Client: The target is a DUF5615 domain-containing protein from the Bacteroidota/Chlorobiota group.

Target sequence: MTVLLDHDVPHSLRSEFPEGCEVVTAGYQGWADLDDAELLSKAEEEFETFVTLDTSLVHQQNVAPHNLGVVVIDVHPIVPDALKRHMGKVNSALSLAAEEKKTVVVSEDGISLLPS

Starting minibinder: SEEELIEDMVDIMMEFSPEELAEKYWLAIFEFLENNGLEASPENYRLAVRIGKKARKEYYKLLRAQ

Predicted starting complex, target first:
């Protein structure tokens, strides 16, 4: 599975993804200066999934590309050590988002698949 | 105002090189909260992330400007 991490996701989180994942950050891909629309368009072309901390995507019906699974991490605090404790849920959300080509939100209590 | 919050975040981001900002983004978020007297609540983290996305676009514009 190919996974693109948004700019707001700590890079050290890469080591917490399953061994079968190819995890790339937007900065490493050379996409550090793209806006949200450009970044999602590029991600849809080259990646299966996109991971972000930006909960505003939850409210935008036209944000999710038809061919990209999106995972929104809505747990806090947003520090590496705290986020790492929730990676079990994040990895479940990745599988679901990739399968459905939809947005999955990760919260303290679990994961939620959003309708298109 | 949101515009003032974005400007504050841009000022913070300008303290980082592009590489530093990409690797340690949460530090800019924390400094933003502290500078604005905002408690580290879930709501304020969500605000800071949203503001940070807008500020990052402006940050790169400024880096490219002469």

Consultant: Every structure and binding outcome discussed here is a computed prediction, not a measurement.

Client: Take F30D+V49I. Binder Phe30 rests against target Val79, and binder Val49 against target Asp8, Leu53 and Asp54. Is this variant an upgrade?

Consultant: Yes, a predicted upgrade, and it becomes the parent sequence. Ile49 trades target Asp8 for Ile78, while Asp30 only grazes Val79. Isoleucine's extra carbon may fill the hydrophobic space between Leu53 and Ile78 better, but either replacement could be responsible.

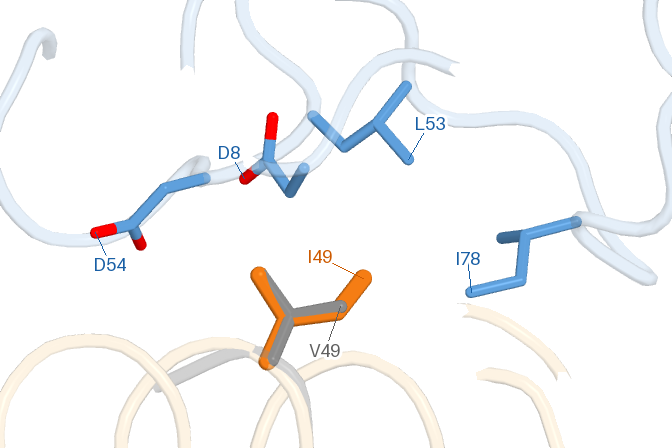
V49I beside target Asp8, Leu53, Asp54 and Ile78, with the old side chain gray, the new one orange and target residues blue. These views use one predicted model apiece and draw its polar contacts as dashes; the text counts only contacts that most of the models share.

Client: In R46N+R56Q, binder Arg46 has a salt bridge to target Asp74 and touches His76, and binder Arg56 hydrogen-bonds to target His7. What is the expected outcome?

Consultant: Probably greatly diminished binding. Gln56 keeps the His7 bond. Asn46 touches target Thr55 and hydrogen-bonds to His76, but cannot form the salt bridge, which may be the costly loss.

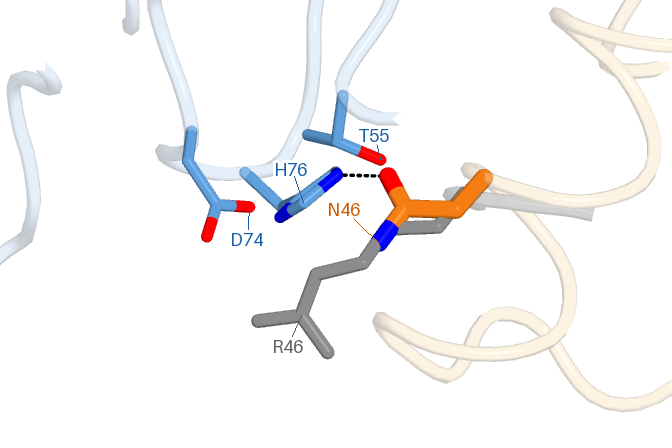
R46N with target Thr55, Asp74 and His76.

Client: Binder Trp26 lies across target Pro10, Ile78, Val79 and Pro80. What happens with W26Q?

Consultant: Binding probably deteriorates. Gln26 reaches target Pro77 and hydrogen-bonds to the Ile78 backbone, but leaves Pro10 and Pro80. A slim polar chain seems a poor substitute for a broad ring on this nonpolar patch.

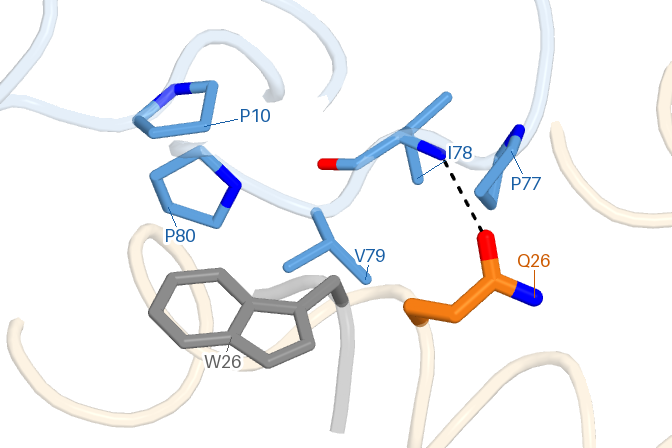
W26Q with target Pro10 and Pro77 through Pro80.

Client: Binder Arg50 has no lasting contact with the target. Does R50Y push affinity up or down?

Consultant: Neither direction, the prediction suggests. Tyr50 merely brushes target Ser56, presumably burying too little surface to matter.

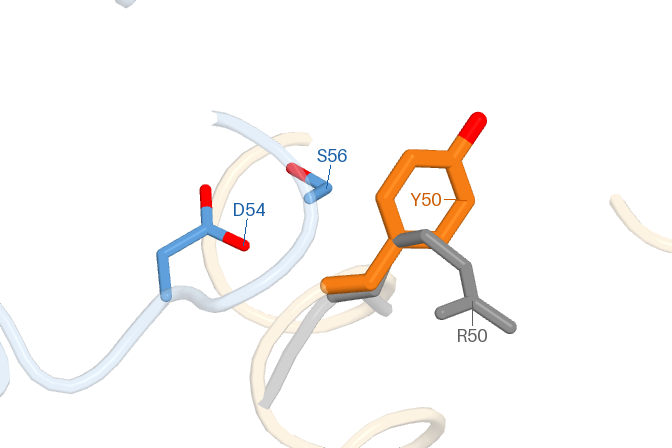
R50Y near target Asp54 and Ser56.

Client: How does Y45K+R46M change binding? Binder Tyr45 covers target His76, Pro77 and Ile78, and binder Arg46 pairs with target Asp74.

Consultant: It severely erodes predicted binding. Lys45 keeps only Ile78, Met46 shifts to target Asp54 and Thr55, and binder Lys53 loses its salt bridge to target Asp6. Giving up both a ring and a charge pair likely hurts, though their shares cannot be separated.

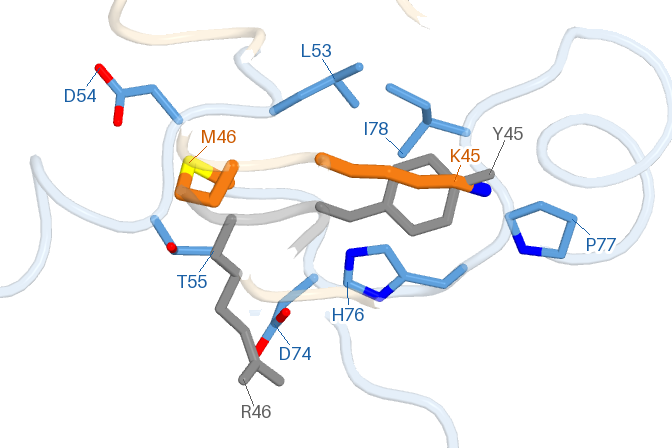
Y45K+R46M with target Asp54, Thr55, Asp74 and His76 through Ile78.

Client: Is W26R+D30T an upgrade? Binder Trp26 spans the target's Pro10 and Ile78 through Pro80, while binder Asp30 skims Val79.

Consultant: No, it is modelled as a major downgrade. Arg26 retains only Val79 and Pro80, and Thr30 makes no stable contact. I suspect the charge placed on a hydrophobic patch, although Thr30 could contribute.

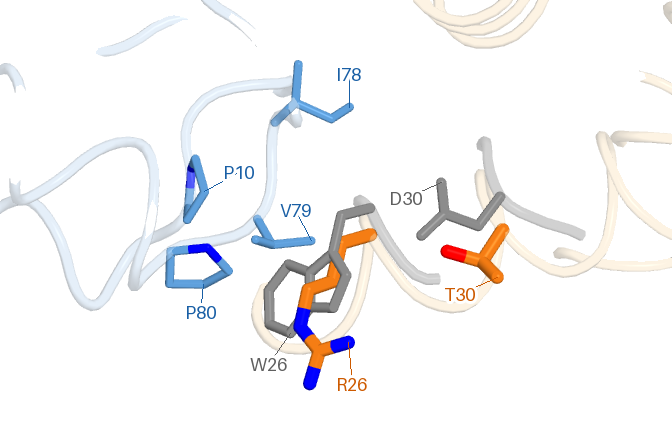
W26R+D30T with target Pro10, Ile78, Val79 and Pro80.

Client: What do you expect from R50F, again replacing the binder's unengaged Arg50?

Consultant: Probably unchanged binding. Phe50 settles against target Ser56, while binder Pro42 slips off target His76. A small polar serine likely offers an aromatic ring little.

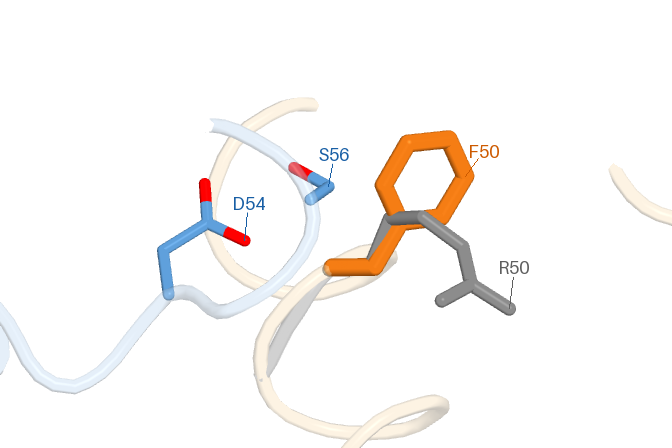
R50F near target Asp54 and Ser56.

Client: Binder Glu23 hardly reaches target His11, and binder Arg50 remains free. What happens with E23D+R50K?

Consultant: Binding probably stays level. Asp23 is just as marginal at His11, and Lys50 finds no partner. Both replacements conserve charge at the interface's edge, so little change makes sense.

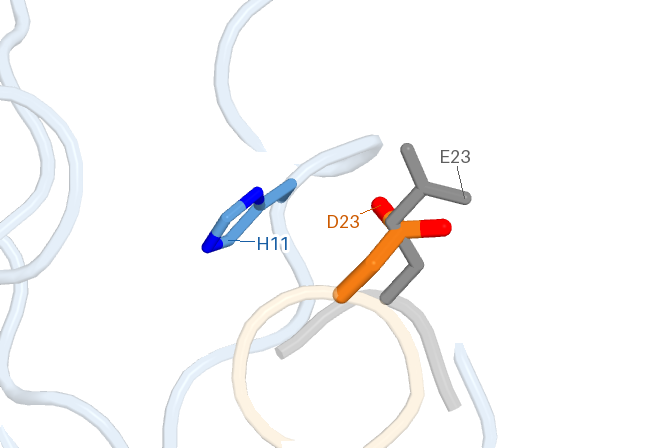
E23D near target His11.

Client: Does A22D+R50D move affinity up or down? Binder Ala22 grazes target His11, and binder Arg50 holds nothing.

Consultant: Neither, as modelled. Asp22 makes a backbone hydrogen bond with His11, but Asp50 sits near the like-charged target Asp54, and binder Arg56 loses its hydrogen bond to target His7. These effects may cancel, or each may be small.

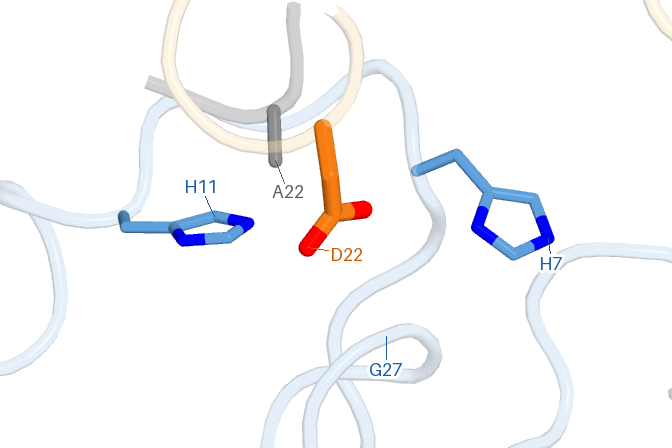
A22D with target His7, His11 and Gly27.

Client: Explain what R46L+I49F does. Binder Arg46 engages target Asp74 and His76, and binder Ile49 nestles against target Leu53, Asp54 and Ile78.

Consultant: It erodes binding in the prediction. Leu46 moves to target Thr55 and Ser56, and Phe49 swaps Asp54 for Asp8. The salt bridges to target Asp74 and Asp6 both disappear. The missing arginine, a ring that crowds its neighbors, or both could explain it.

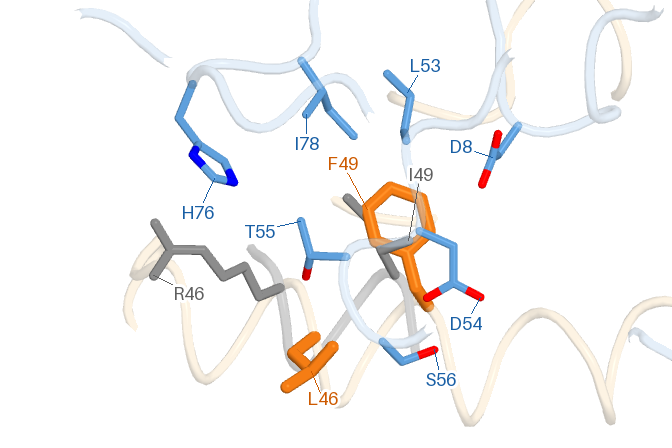
R46L+I49F with target Asp8, Leu53 through Ser56, His76 and Ile78.

Client: Is R56Q alone an upgrade? Binder Arg56 leans on target His7 and hydrogen-bonds to it.

Consultant: No, it's a predicted sideways move. Gln56 preserves both interactions, so the positive charge appears dispensable here. That points to R46N as the main liability in R46N+R56Q.

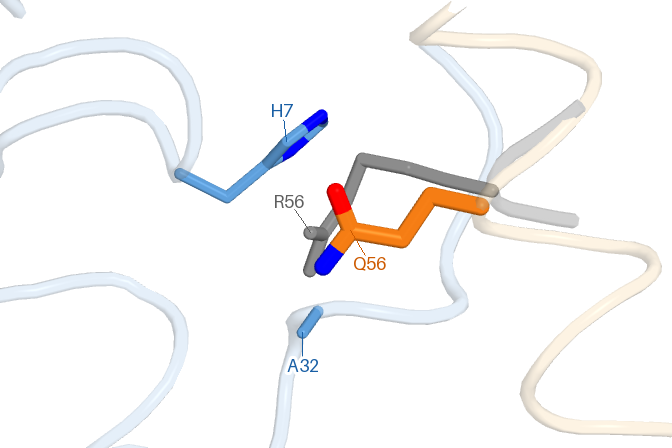
R56Q with target His7 and Ala32.

Client: In A22M+E31Q, binder Ala22 only brushes target His11, and binder Glu31 has no regular partner. What is the expected outcome?

Consultant: Probably improved binding, so this variant is the new parent sequence. Met22 lies against target Gly27, whose lack of a side chain leaves room for a long nonpolar neighbor. Gln31 stays uninvolved, though removing a negative charge might help against this aspartate-rich face. Neither can be credited separately.

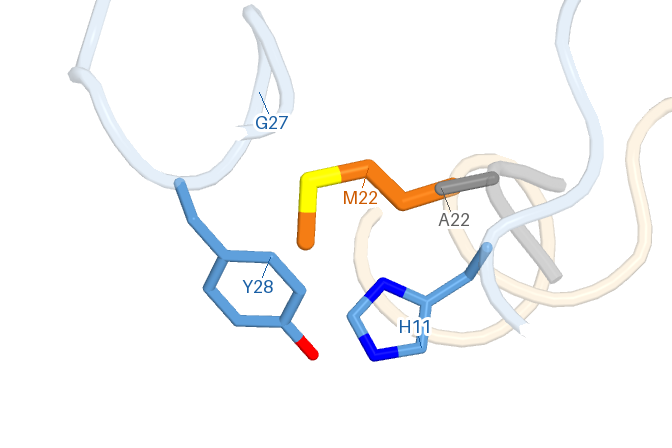
A22M with target His11, Gly27 and Tyr28.

Client: What happens with W26Q on this parent sequence, where binder Trp26 still covers target Pro10, Ile78, Val79 and Pro80?

Consultant: Binding probably deteriorates sharply. Gln26 holds only Ile78, and binder Ile29 loses its own contact with that residue. The tryptophan seems to anchor the surrounding hydrophobic cluster.

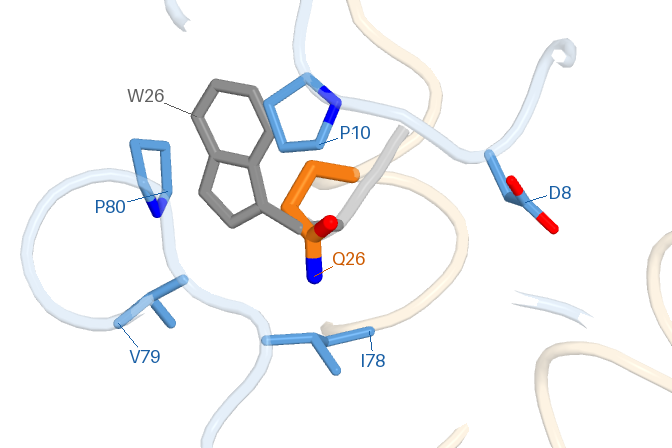
W26Q with target Pro10, Ile78, Val79 and Pro80.

Client: Binder Met22 rests on target Gly27. Would M22I send affinity up or down?

Consultant: Neither way, by the prediction. Ile22 touches both Gly27 and target Tyr28 without a clear benefit. Either hydrophobic shape seems adequate here, and Met22 stays.

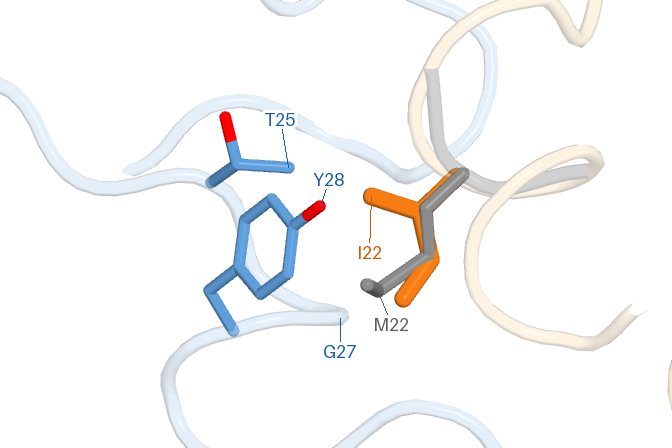
M22I with target Thr25, Gly27 and Tyr28.

Client: How does Y45R+I49F affect binding? Binder Tyr45 lies along target His76 through Ile78, and binder Ile49 meets target Leu53, Asp54 and Ile78.

Consultant: It is expected to erode binding badly. Arg45 hydrogen-bonds to His76, and Phe49 contacts target Asp8 and Leu53, but neither reaches Ile78, and binder Ile29 lets go of it too. New hydrogen bonds from binder Met22 and Glu23 to the target backbone around His11 apparently cannot repay the lost packing.

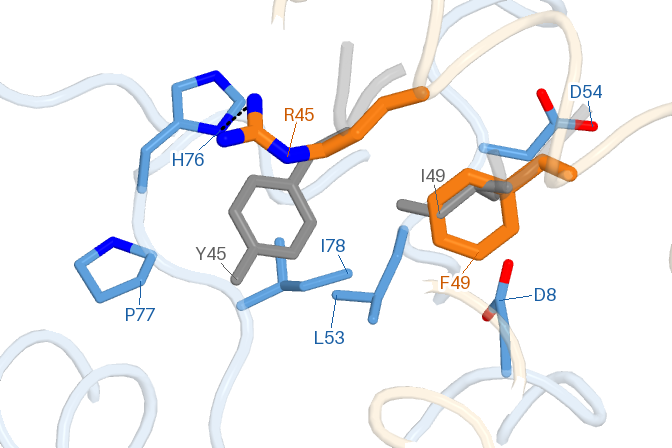
Y45R+I49F with target Asp8, Leu53, Asp54 and His76 through Ile78.

Client: Is E23D+Y45R an upgrade? Binder Glu23 now hydrogen-bonds to target Tyr28, and binder Tyr45 covers target His76 through Ile78.

Consultant: No, a steep predicted downgrade. Asp23 loses Tyr28 and just skims target His11, while Arg45 keeps only Pro77. Every variant lacking Tyr45 fares much worse, suggesting that its ring matters, although each carries a second replacement.

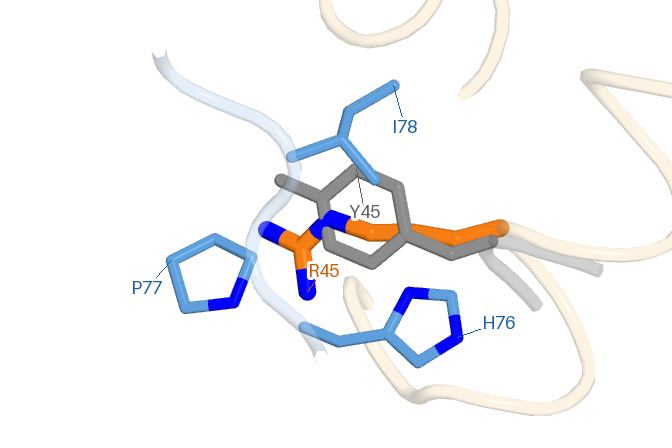
Y45R with target His76, Pro77 and Ile78.

Client: What should I expect from I49K, given binder Ile49's seat against target Leu53, Asp54 and Ile78?

Consultant: Probably much diminished binding. Lys49 touches Leu53 and hydrogen-bonds to its backbone, but forms no salt bridge, and the binder's existing bridges to target Asp6 and Asp74 break. Despite the nearby acids, this spot appears to need a compact hydrophobic group.

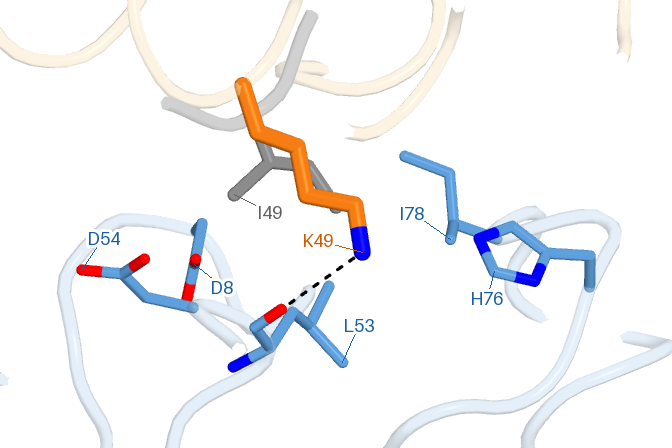
I49K with target Asp8, Leu53, Asp54, His76 and Ile78.

Client: What happens with W26L+P42L? Binder Trp26 spans target Pro10 and Ile78 through Pro80, and binder Pro42 touches target His76.

Consultant: Binding probably deteriorates a great deal. Leu42 keeps His76. Leu26 contacts target Pro10, Leu53 and Ile78 but abandons Val79 and Pro80. Hydrophobicity without tryptophan's breadth may be insufficient, though losing the proline could also alter the binder's helix.

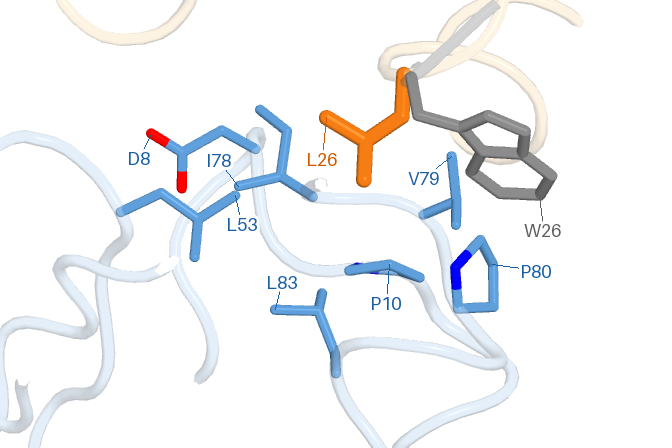
W26L with target Pro10, Leu53 and Ile78 through Pro80.

Client: Binder Arg56 lies against target His7 and hydrogen-bonds to it and to the target's Ala32 backbone. Does R56N push affinity up or down?

Consultant: Up, as predicted, and it is carried forward. Asn56 gives up the His7 hydrogen bond but keeps the packing and the Ala32 bond, while binder Tyr25 and Lys53 close in on His7. Since glutamine makes no difference here, the gain may come from asparagine's shorter length making room, more than from its neutrality.

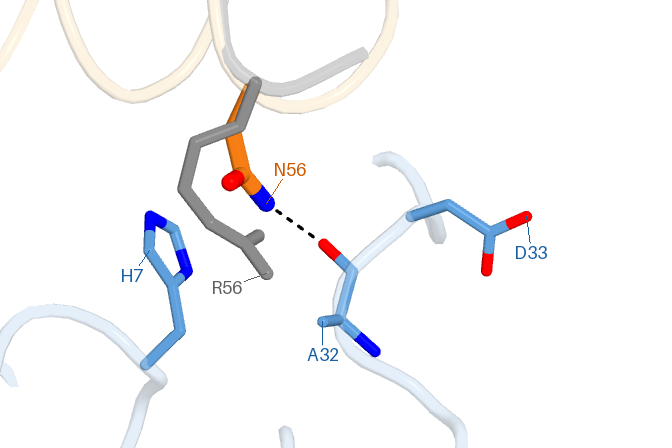
R56N with target His7, Ala32 and Asp33.

Client: Which design comes out best overall?

Consultant: The one carrying A22M+F30D+E31Q+V49I+R56N. It has a confidently modelled interface and is predicted to bind far better than the starting design.

Final sequence: SEEELIEDMVDIMMEFSPEELMEKYWLAIDQFLENNGLEASPENYRLAIRIGKKANKEYYKLLRAQ

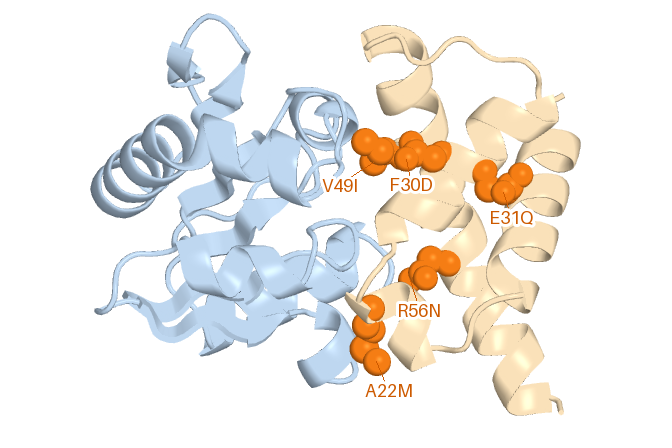
The final complex, with the target pale blue, the binder pale orange and side chains that differ from the start as orange spheres.

Client: So what does this target want from a binder?

Consultant: The predictions favor a hydrophobic center around target Ile78. On the binder, that means broad Trp26 reaching target Pro10 and Pro80, aromatic Tyr45 along target His76 and Pro77, and compact Ile49 beside target Leu53, with Ile29 alongside.

Around that center, they favor positive charges facing the target's aspartates, with binder Arg46 on Asp74. Binder Lys53 pairs with target Asp6, Asp36 and Asp54, Lys57 with Asp35, and Arg64 with Asp33, though no variant tests those positions. A short amide suits binder position 56 beside target His7, and methionine or isoleucine suits binder position 22 over target Gly27. Binder position 50 tolerates varied chemistry without gain.

The predictions argue against shrinking Trp26, putting charge at binder positions 26, 45 or 49, or neutralizing Arg46, and phenylalanine at 49 looks doubtful. In these models, a new hydrogen bond does not make up for lost packing at the center.